Interviewer: The target is a DUF1273 family protein from Lachnospiraceae.

Target sequence: MKMCVTGHRPNKLYGYDLTDDRWIALKEDFKQILIENKCDEAITGMALGVDTIFAYAVLELKEDGHDIKLHCAVPCRNFSGKWNIYDRVKYRNIISLADTVKLVSDEEYKPYLMQKRNEYMVDHSDKVIAVWDGSKSGTKNCIDYAKKVGKDIIFVQP

Starting minibinder sequence: YLTREEYEEYAREIFENLMKTLTEERRKRVSKILEKVIERIRKEVSSEEEFLEILDEVFDEAKQ

Here is the predicted structure of the unmutated complex.
Amino acid sequence: MKMCVTGHRPNKLYGYDLTDDRWIALKEDFKQILIENKCDEAITGMALGVDTIFAYAVLELKEDGHDIKLHCAVPCRNFSGKWNIYDRVKYRNIISLADTVKLVSDEEYKPYLMQKRNEYMVDHSDKVIAVWDGSKSGTKNCIDYAKKVGKDIIFVQP
Amino acid sequence: YLTREEYEEYAREIFENLMKTLTEERRKRVSKILEKVIERIRKEVSSEEEFLEILDEVFDEAKQ
Repeated sequence: MKMCVTGHRPNKLYGYDLTDDRWIALKEDFKQILIENKCDEAITGMALGVDTIFAYAVLELKEDGHDIKLHCAVPCRNFSGKWNIYDRVKYRNIISLADTVKLVSDEEYKPYLMQKRNEYMVDHSDKVIAVWDGSKSGTKNCIDYAKKVGKDIIFVQP
Repeated sequence: YLTREEYEEYAREIFENLMKTLTEERRKRVSKILEKVIERIRKEVSSEEEFLEILDEVFDEAKQ
């Protein structure tokens, strides 16, 4: 079972402090969903917020002895290059622990590359986990693509 | 502009922030990475650009 995640950036959810109880609760929800679906490969887009918490959930399952791989789908070159140093170091730490990393587009940032990365993740997954507040967003665009190509979606309420 | 001691402290602050989100097992790994960063800072840093390069290089070397 291969699963990817889509969800909001920190400013639309619980903010930038990943020790917030709401982020921790979401991480535990992800772990439960991954276990229940017998996920053996989990795919994150490496964005701040939901993507990062999902990566931590997968890494914690690996520490606990679950047979699960982390696959990081990076949308473009220097994706984290303009992030503050604290977030960039978190990004580099996750990449260093991942089982595999895919640079989806070998070019510099362009807005449309985010959706190309979303489509890559959905195409390589059996199910999509969506953390979505109902708003128009990159998360909605990923959900719409998943529906279009016939992938099951597990919705997690923020 | 910063001294090597100031870059060491900056690295420790950055890594302390990272460790807040990690389990005990991950903190141990990250502490070893920090030790390598500190060693590199002591030998070679003279600018912020070099400091950022050290961080990138040490993480690249730390891949499993």

All structures and binding outcomes discussed here are computed predictions, not measurements.

What happens with valine in place of the binder's Ile14 and isoleucine in place of its Lys63?

Designer: Predicted affinity falls sharply. Ile14 originally rests against the target's Ile85, Tyr86 and Val89, and Lys63 against its Ser96. The variant cannot be placed reliably on the target, so contacts cannot show which substitution is responsible. The starting sequence remains the working design.

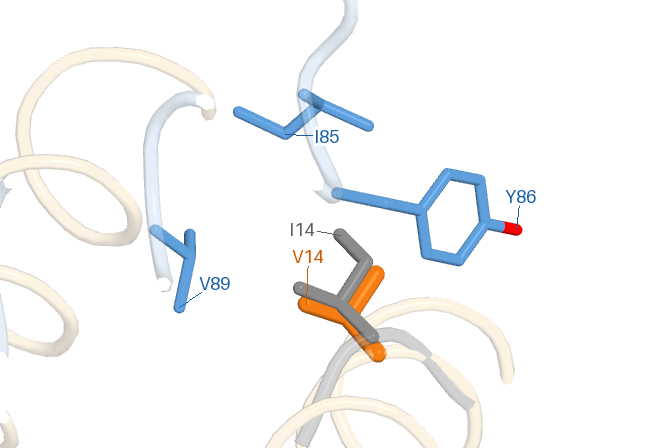
Valine in place of Ile14, overlaid on the earlier pose by target Ile85, Tyr86 and Val89, with the old side chain gray, the new orange and target residues blue. These views use one predicted model apiece and draw its polar contacts as dashes; a bond that most other predictions lack is treated as absent in the text.

Interviewer: What about glutamate in place of Leu52?

Designer: Predicted affinity holds steady. This third-helix position trades a nonpolar contact with target Ile85 for a salt bridge to target Arg88, plausibly an even exchange. The working design keeps leucine.

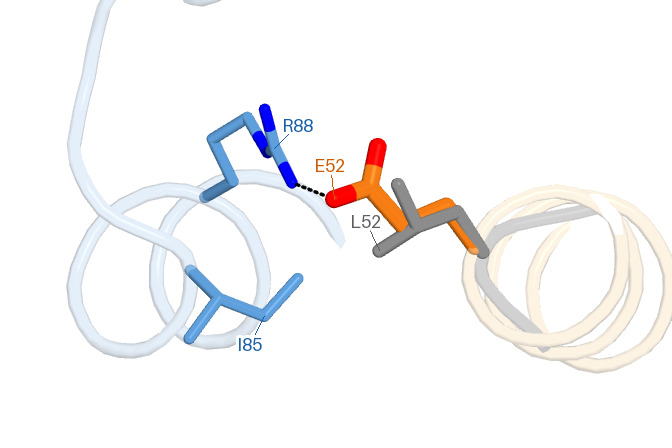
Glutamate in place of Leu52, with target Ile85 and Arg88.

Interviewer: And lysine in place of Glu25?

Designer: Predicted affinity rises. Glu25, in the second helix, lies against the target's Glu63, bringing two negative charges together. Lysine only grazes that residue, so the gain probably comes from relieving repulsion. This becomes the working design.

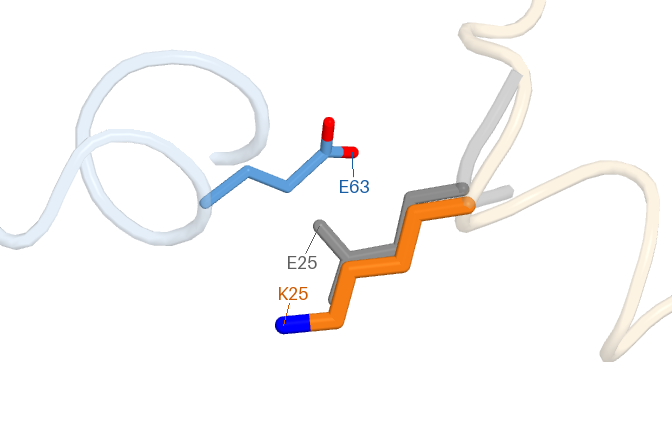
Lysine in place of Glu25, with target Glu63.

Interviewer: How does methionine in place of Arg26 fare, together with glutamate in place of Leu52?

Designer: That variant is expected to be a stronger binder. Arg26 forms a salt bridge with target Glu63 and touches target Leu97, whereas methionine settles against the target's Leu59 and Glu60. Glu52 pairs with target Arg88, which loses its bridge to binder Asp56, and binder Leu22 gains contact with target Tyr56.

Glu52 alone makes little difference in the earlier variant, which suggests that the flexible, nonpolar methionine helps, though the two may act together. Both are carried forward.

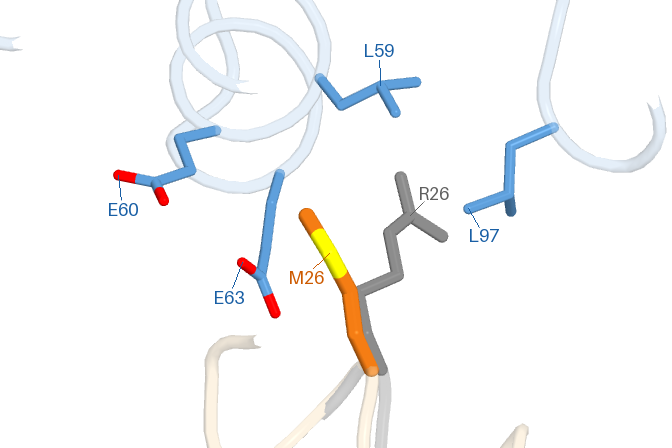
Methionine in place of Arg26, with target Leu59, Glu60, Glu63 and Leu97.

Interviewer: What does isoleucine in place of Leu55 do?

Designer: It leaves predicted affinity about the same. Leucine sits against target Ile85, while isoleucine lightly brushes both that residue and target Val89. Either hydrophobic shape seems acceptable at this point on the third helix, and Leu55 stays.

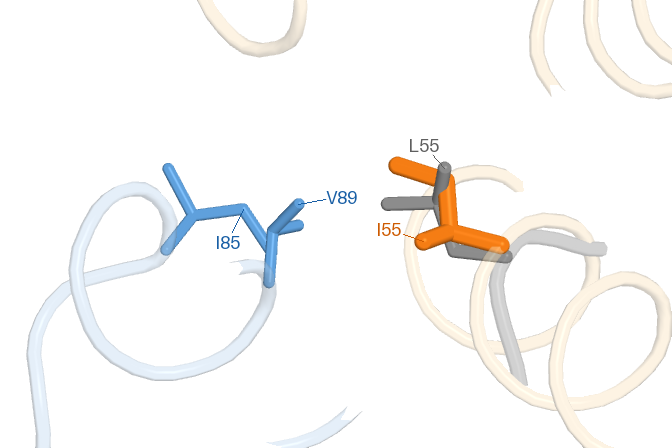
Isoleucine in place of Leu55, with target Ile85 and Val89.

Interviewer: And lysine in place of Arg4?

Designer: Expected binding is essentially unchanged. Neither side chain makes lasting contact with the target from this early position in the first helix, and the positive charge is preserved. Arg4 is retained.

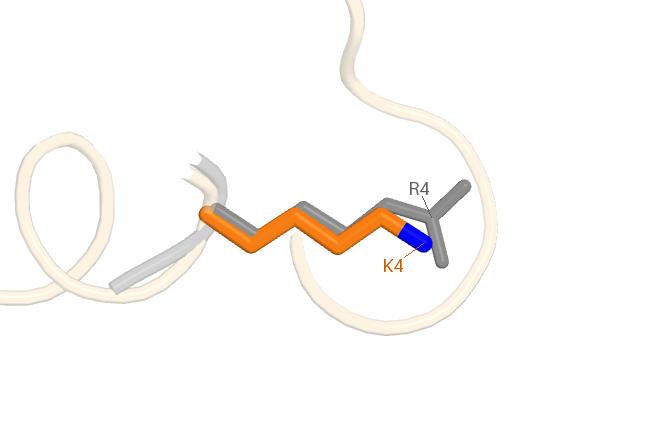
Lysine in place of Arg4, with no target residue near enough to draw.

Interviewer: What about arginine in place of Glu44?

Designer: Predicted affinity hardly moves. The charge reverses, but this loop position has no stable contact with the target in either form, which probably explains the indifference. Glu44 stays.

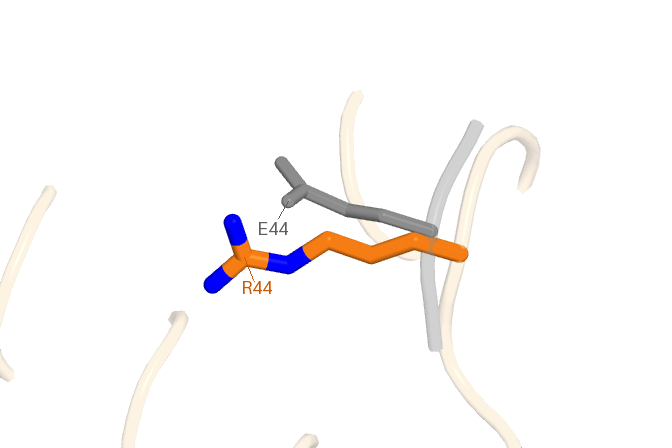
Arginine in place of Glu44, with no target residue near enough to draw.

Interviewer: How about glutamate in place of Asn17?

Designer: The variant is expected to bind about as well. Asn17, in the first helix, leans on target Tyr86 and hydrogen-bonds to target Lys90. Glutamate keeps the tyrosine contact but loses the bond, and forms no salt bridge despite its complementary charge. That bond appears dispensable, though the working design keeps asparagine.

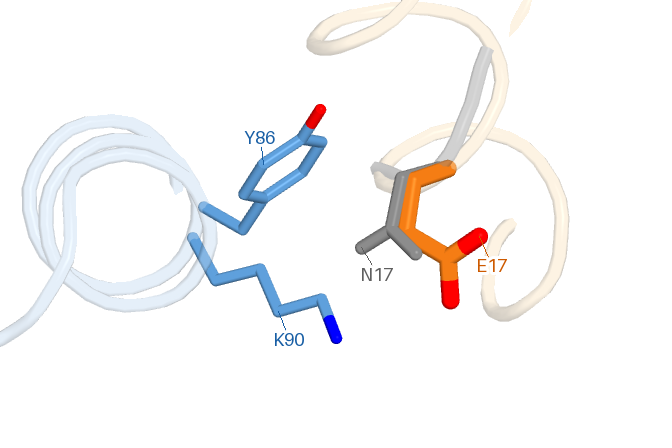
Glutamate in place of Asn17, with target Tyr86 and Lys90.

Interviewer: What comes of tryptophan in place of the binder's Leu18?

Designer: Predicted affinity falls steeply. This first-helix leucine fits against the target's Lys90 and Asn93. Tryptophan meets the target's Tyr56 and Lys90, and the binder sits differently. The large ring probably cannot fit the original arrangement, so leucine stays.

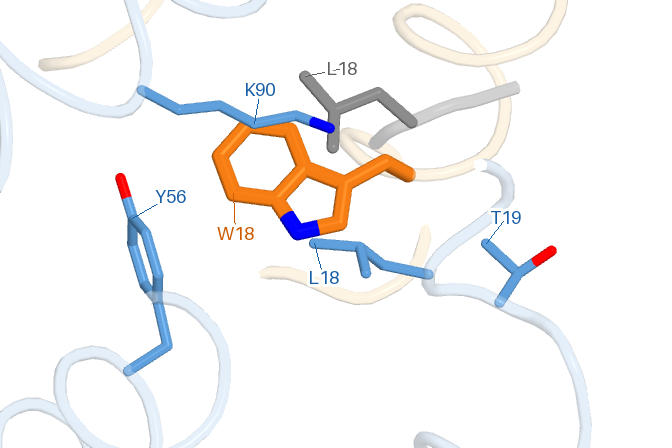
Tryptophan in place of binder Leu18, with the old binder overlaid on the new pose beside target Leu18, Thr19, Tyr56 and Lys90.

Interviewer: And glutamine in place of Leu22?

Designer: There is no appreciable change in predicted affinity. This loop residue gives up its contact with target Tyr56, and the new amide hydrogen-bonds to target Asn93, perhaps compensating. The substitution is not adopted.

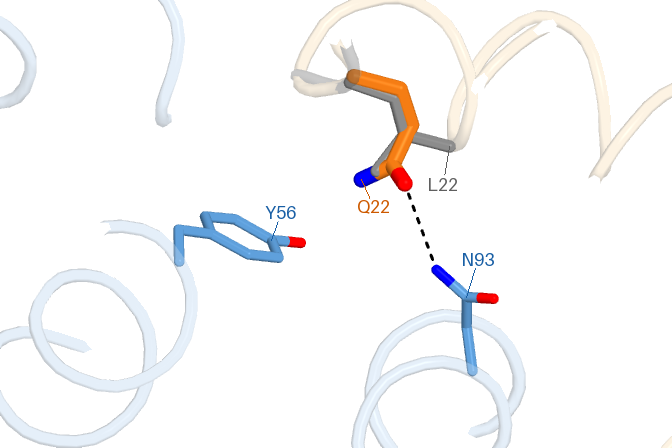
Glutamine in place of Leu22, with target Tyr56 and Asn93.

Interviewer: Suppose the binder has glutamine in place of Leu18 and asparagine in place of Lys20?

Designer: It is expected to be a weaker binder. Gln18 still touches target Lys90 and hydrogen-bonds to target Asn93, while position 20 only skims target Thr19 either way. Binder Phe15 gains contact with target Val89, but binder Thr21 loses both its packing and its hydrogen bond with target Tyr56, and binder Leu55 loses its packing with target Ile85.

A polar group at position 18 may unsettle the surrounding fit, although the two substitutions are not separated. Neither is kept.

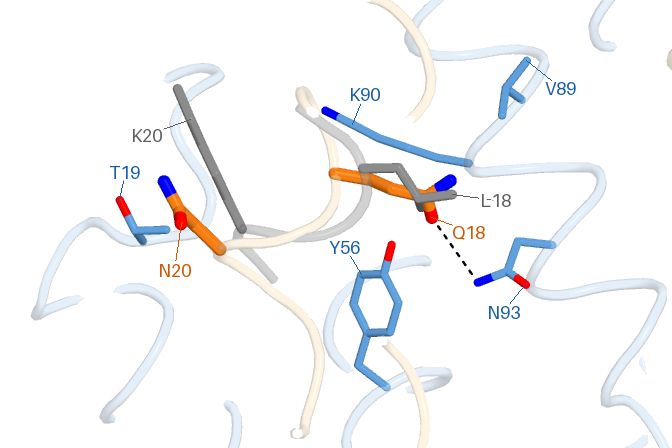
Glutamine in place of binder Leu18 and asparagine in place of Lys20, with target Thr19, Tyr56, Val89, Lys90 and Asn93.

Interviewer: What about arginine in place of Lys25?

Designer: Predicted affinity stays level. In the working design, lysine now lies against target Glu63. Arginine does too, and adds a hydrogen bond to that residue's backbone. This fits the idea that avoiding a negative charge matters more here than adding a bond. Lys25 remains.

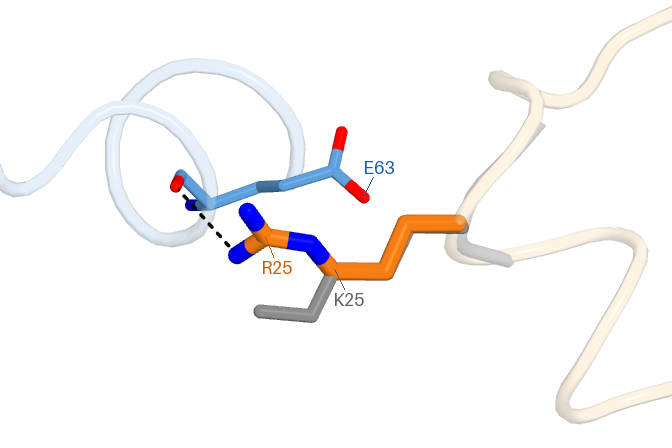
Arginine in place of Lys25, with target Glu63.

Interviewer: How does the binder fare with threonine in place of Leu18 and isoleucine in place of Phe59?

Designer: A much weaker binder is expected. Threonine keeps contact with target Lys90 but not target Asn93. Isoleucine, on the third helix, meets the same target residues as phenylalanine: Val89, Arg92 and Asn93. The binder's Phe15 and Val30 pick up contacts with target Val89 and Asn93, respectively. However, binder Met26 leaves target Glu60, and binder Arg29 loses its hydrogen bonds to target Asn93 and Ser96.

Two smaller, beta-branched side chains may fill the interface less well, but the loss cannot be assigned to either alone. Both are set aside.

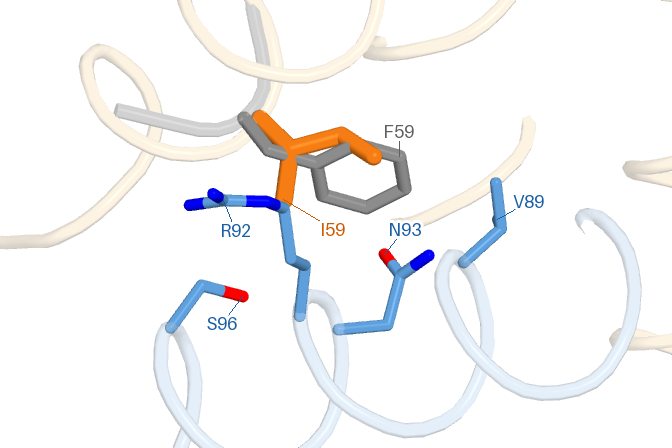
Isoleucine in place of Phe59, with target Val89, Arg92, Asn93 and Ser96.

Interviewer: And valine in place of Ile14, with alanine in place of Val30?

Designer: Predicted affinity is about the same. Valine preserves isoleucine's contacts with target Ile85, Tyr86 and Val89, while alanine gives up a faint touch on target Asn93. Binder Met26 shifts from target Glu60 to Leu97, and binder Arg29 gains a hydrogen bond to the backbone of target Ser96.

Since Val14 is tolerated here, Ile63 becomes the likelier cause of the earlier fall, though the surrounding sequences differ. The working design is unchanged.

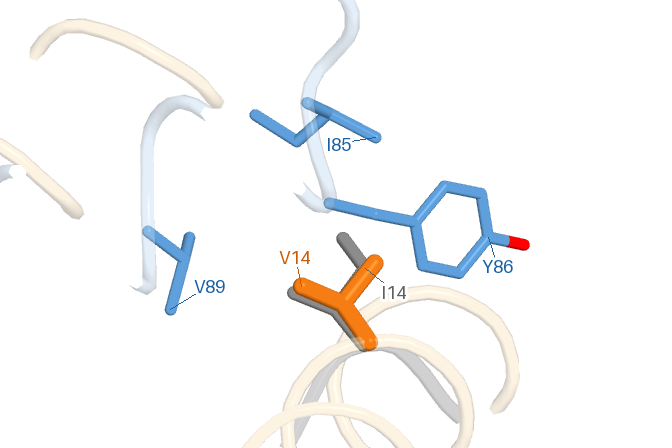
Valine in place of Ile14, with target Ile85, Tyr86 and Val89.

Interviewer: What happens with glutamate in place of Arg29?

Designer: Predicted affinity falls. From the second helix, arginine hydrogen-bonds to the target's Asn93 and Ser96 and lies along its Leu97. Glutamate holds none of these contacts, probably because it is shorter and lacks arginine's hydrogen-bond donors. Binder Thr21 also loses its hold on target Tyr56. Arg29 stays.

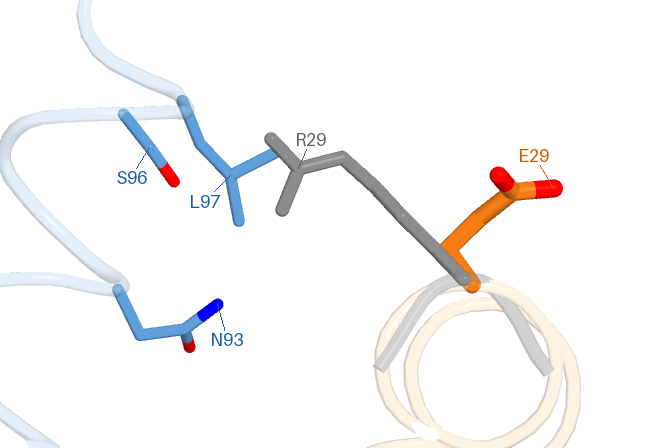
Glutamate in place of Arg29, with target Asn93, Ser96 and Leu97.

Interviewer: What about glutamate in place of Asn17, with tryptophan in place of Asp56?

Designer: Expected binding shows little change. Glu17 again keeps target Tyr86 and loses the bond to target Lys90. Asp56 forms a salt bridge with target Arg92, whereas tryptophan spreads across the target's Ile85, Arg88, Val89 and Arg92, with a backbone hydrogen bond to the last. Broader packing may offset the lost charge pair. Neither substitution is kept.

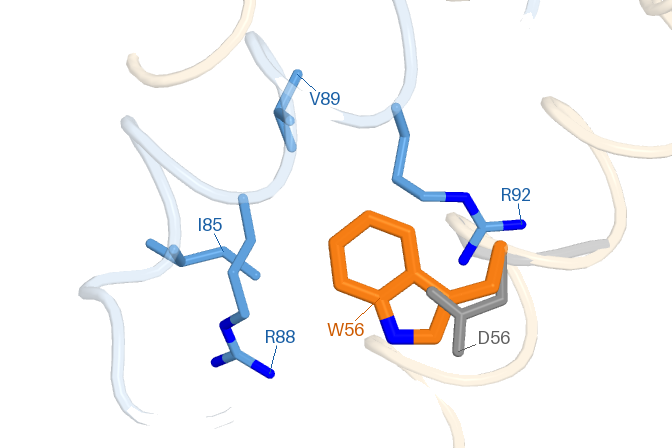
Tryptophan in place of Asp56, with target Ile85, Arg88, Val89 and Arg92.

Interviewer: Which design comes out best overall?

Designer: The one with lysine in place of Glu25, methionine in place of Arg26 and glutamate in place of Leu52. It is expected to be a far stronger binder than the starting design, and its interface is predicted with confidence.

Final sequence: YLTREEYEEYAREIFENLMKTLTEKMRKRVSKILEKVIERIRKEVSSEEEFEEILDEVFDEAKQ

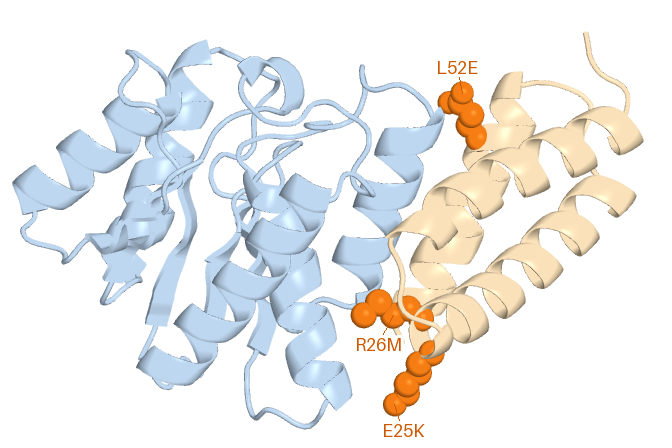
The whole final complex, with the target pale blue, the binder pale orange and side chains that differ from the start as orange spheres.

Interviewer: What does this target want from a binder?

Designer: The predictions favor hydrophobic side chains along the target helix from Ile85 to Asn93, supplied by the binder's Tyr10, Ile14, Leu18, Leu55 and Phe59. Leucine looks best at binder position 18: tryptophan there lowers predicted affinity, as do the paired substitutions that include glutamine or threonine. Keeping binder Phe59 and Lys63 is prudent, although neither is changed alone.

Near the target's acidic Glu60 and Glu63, the predictions favor lysine or arginine at binder position 25, and methionine at 26 when accompanied by Glu52 across from target Arg88. They also favor preserving the hydrogen bonds from binder Arg29 to target Asn93 and Ser96, and from binder Thr21 to target Tyr56.

Binder positions 17, 22, 55 and 56 allow some latitude. The things to avoid are glutamate at 25 or 29 and a bulky ring like tryptophan's at 18.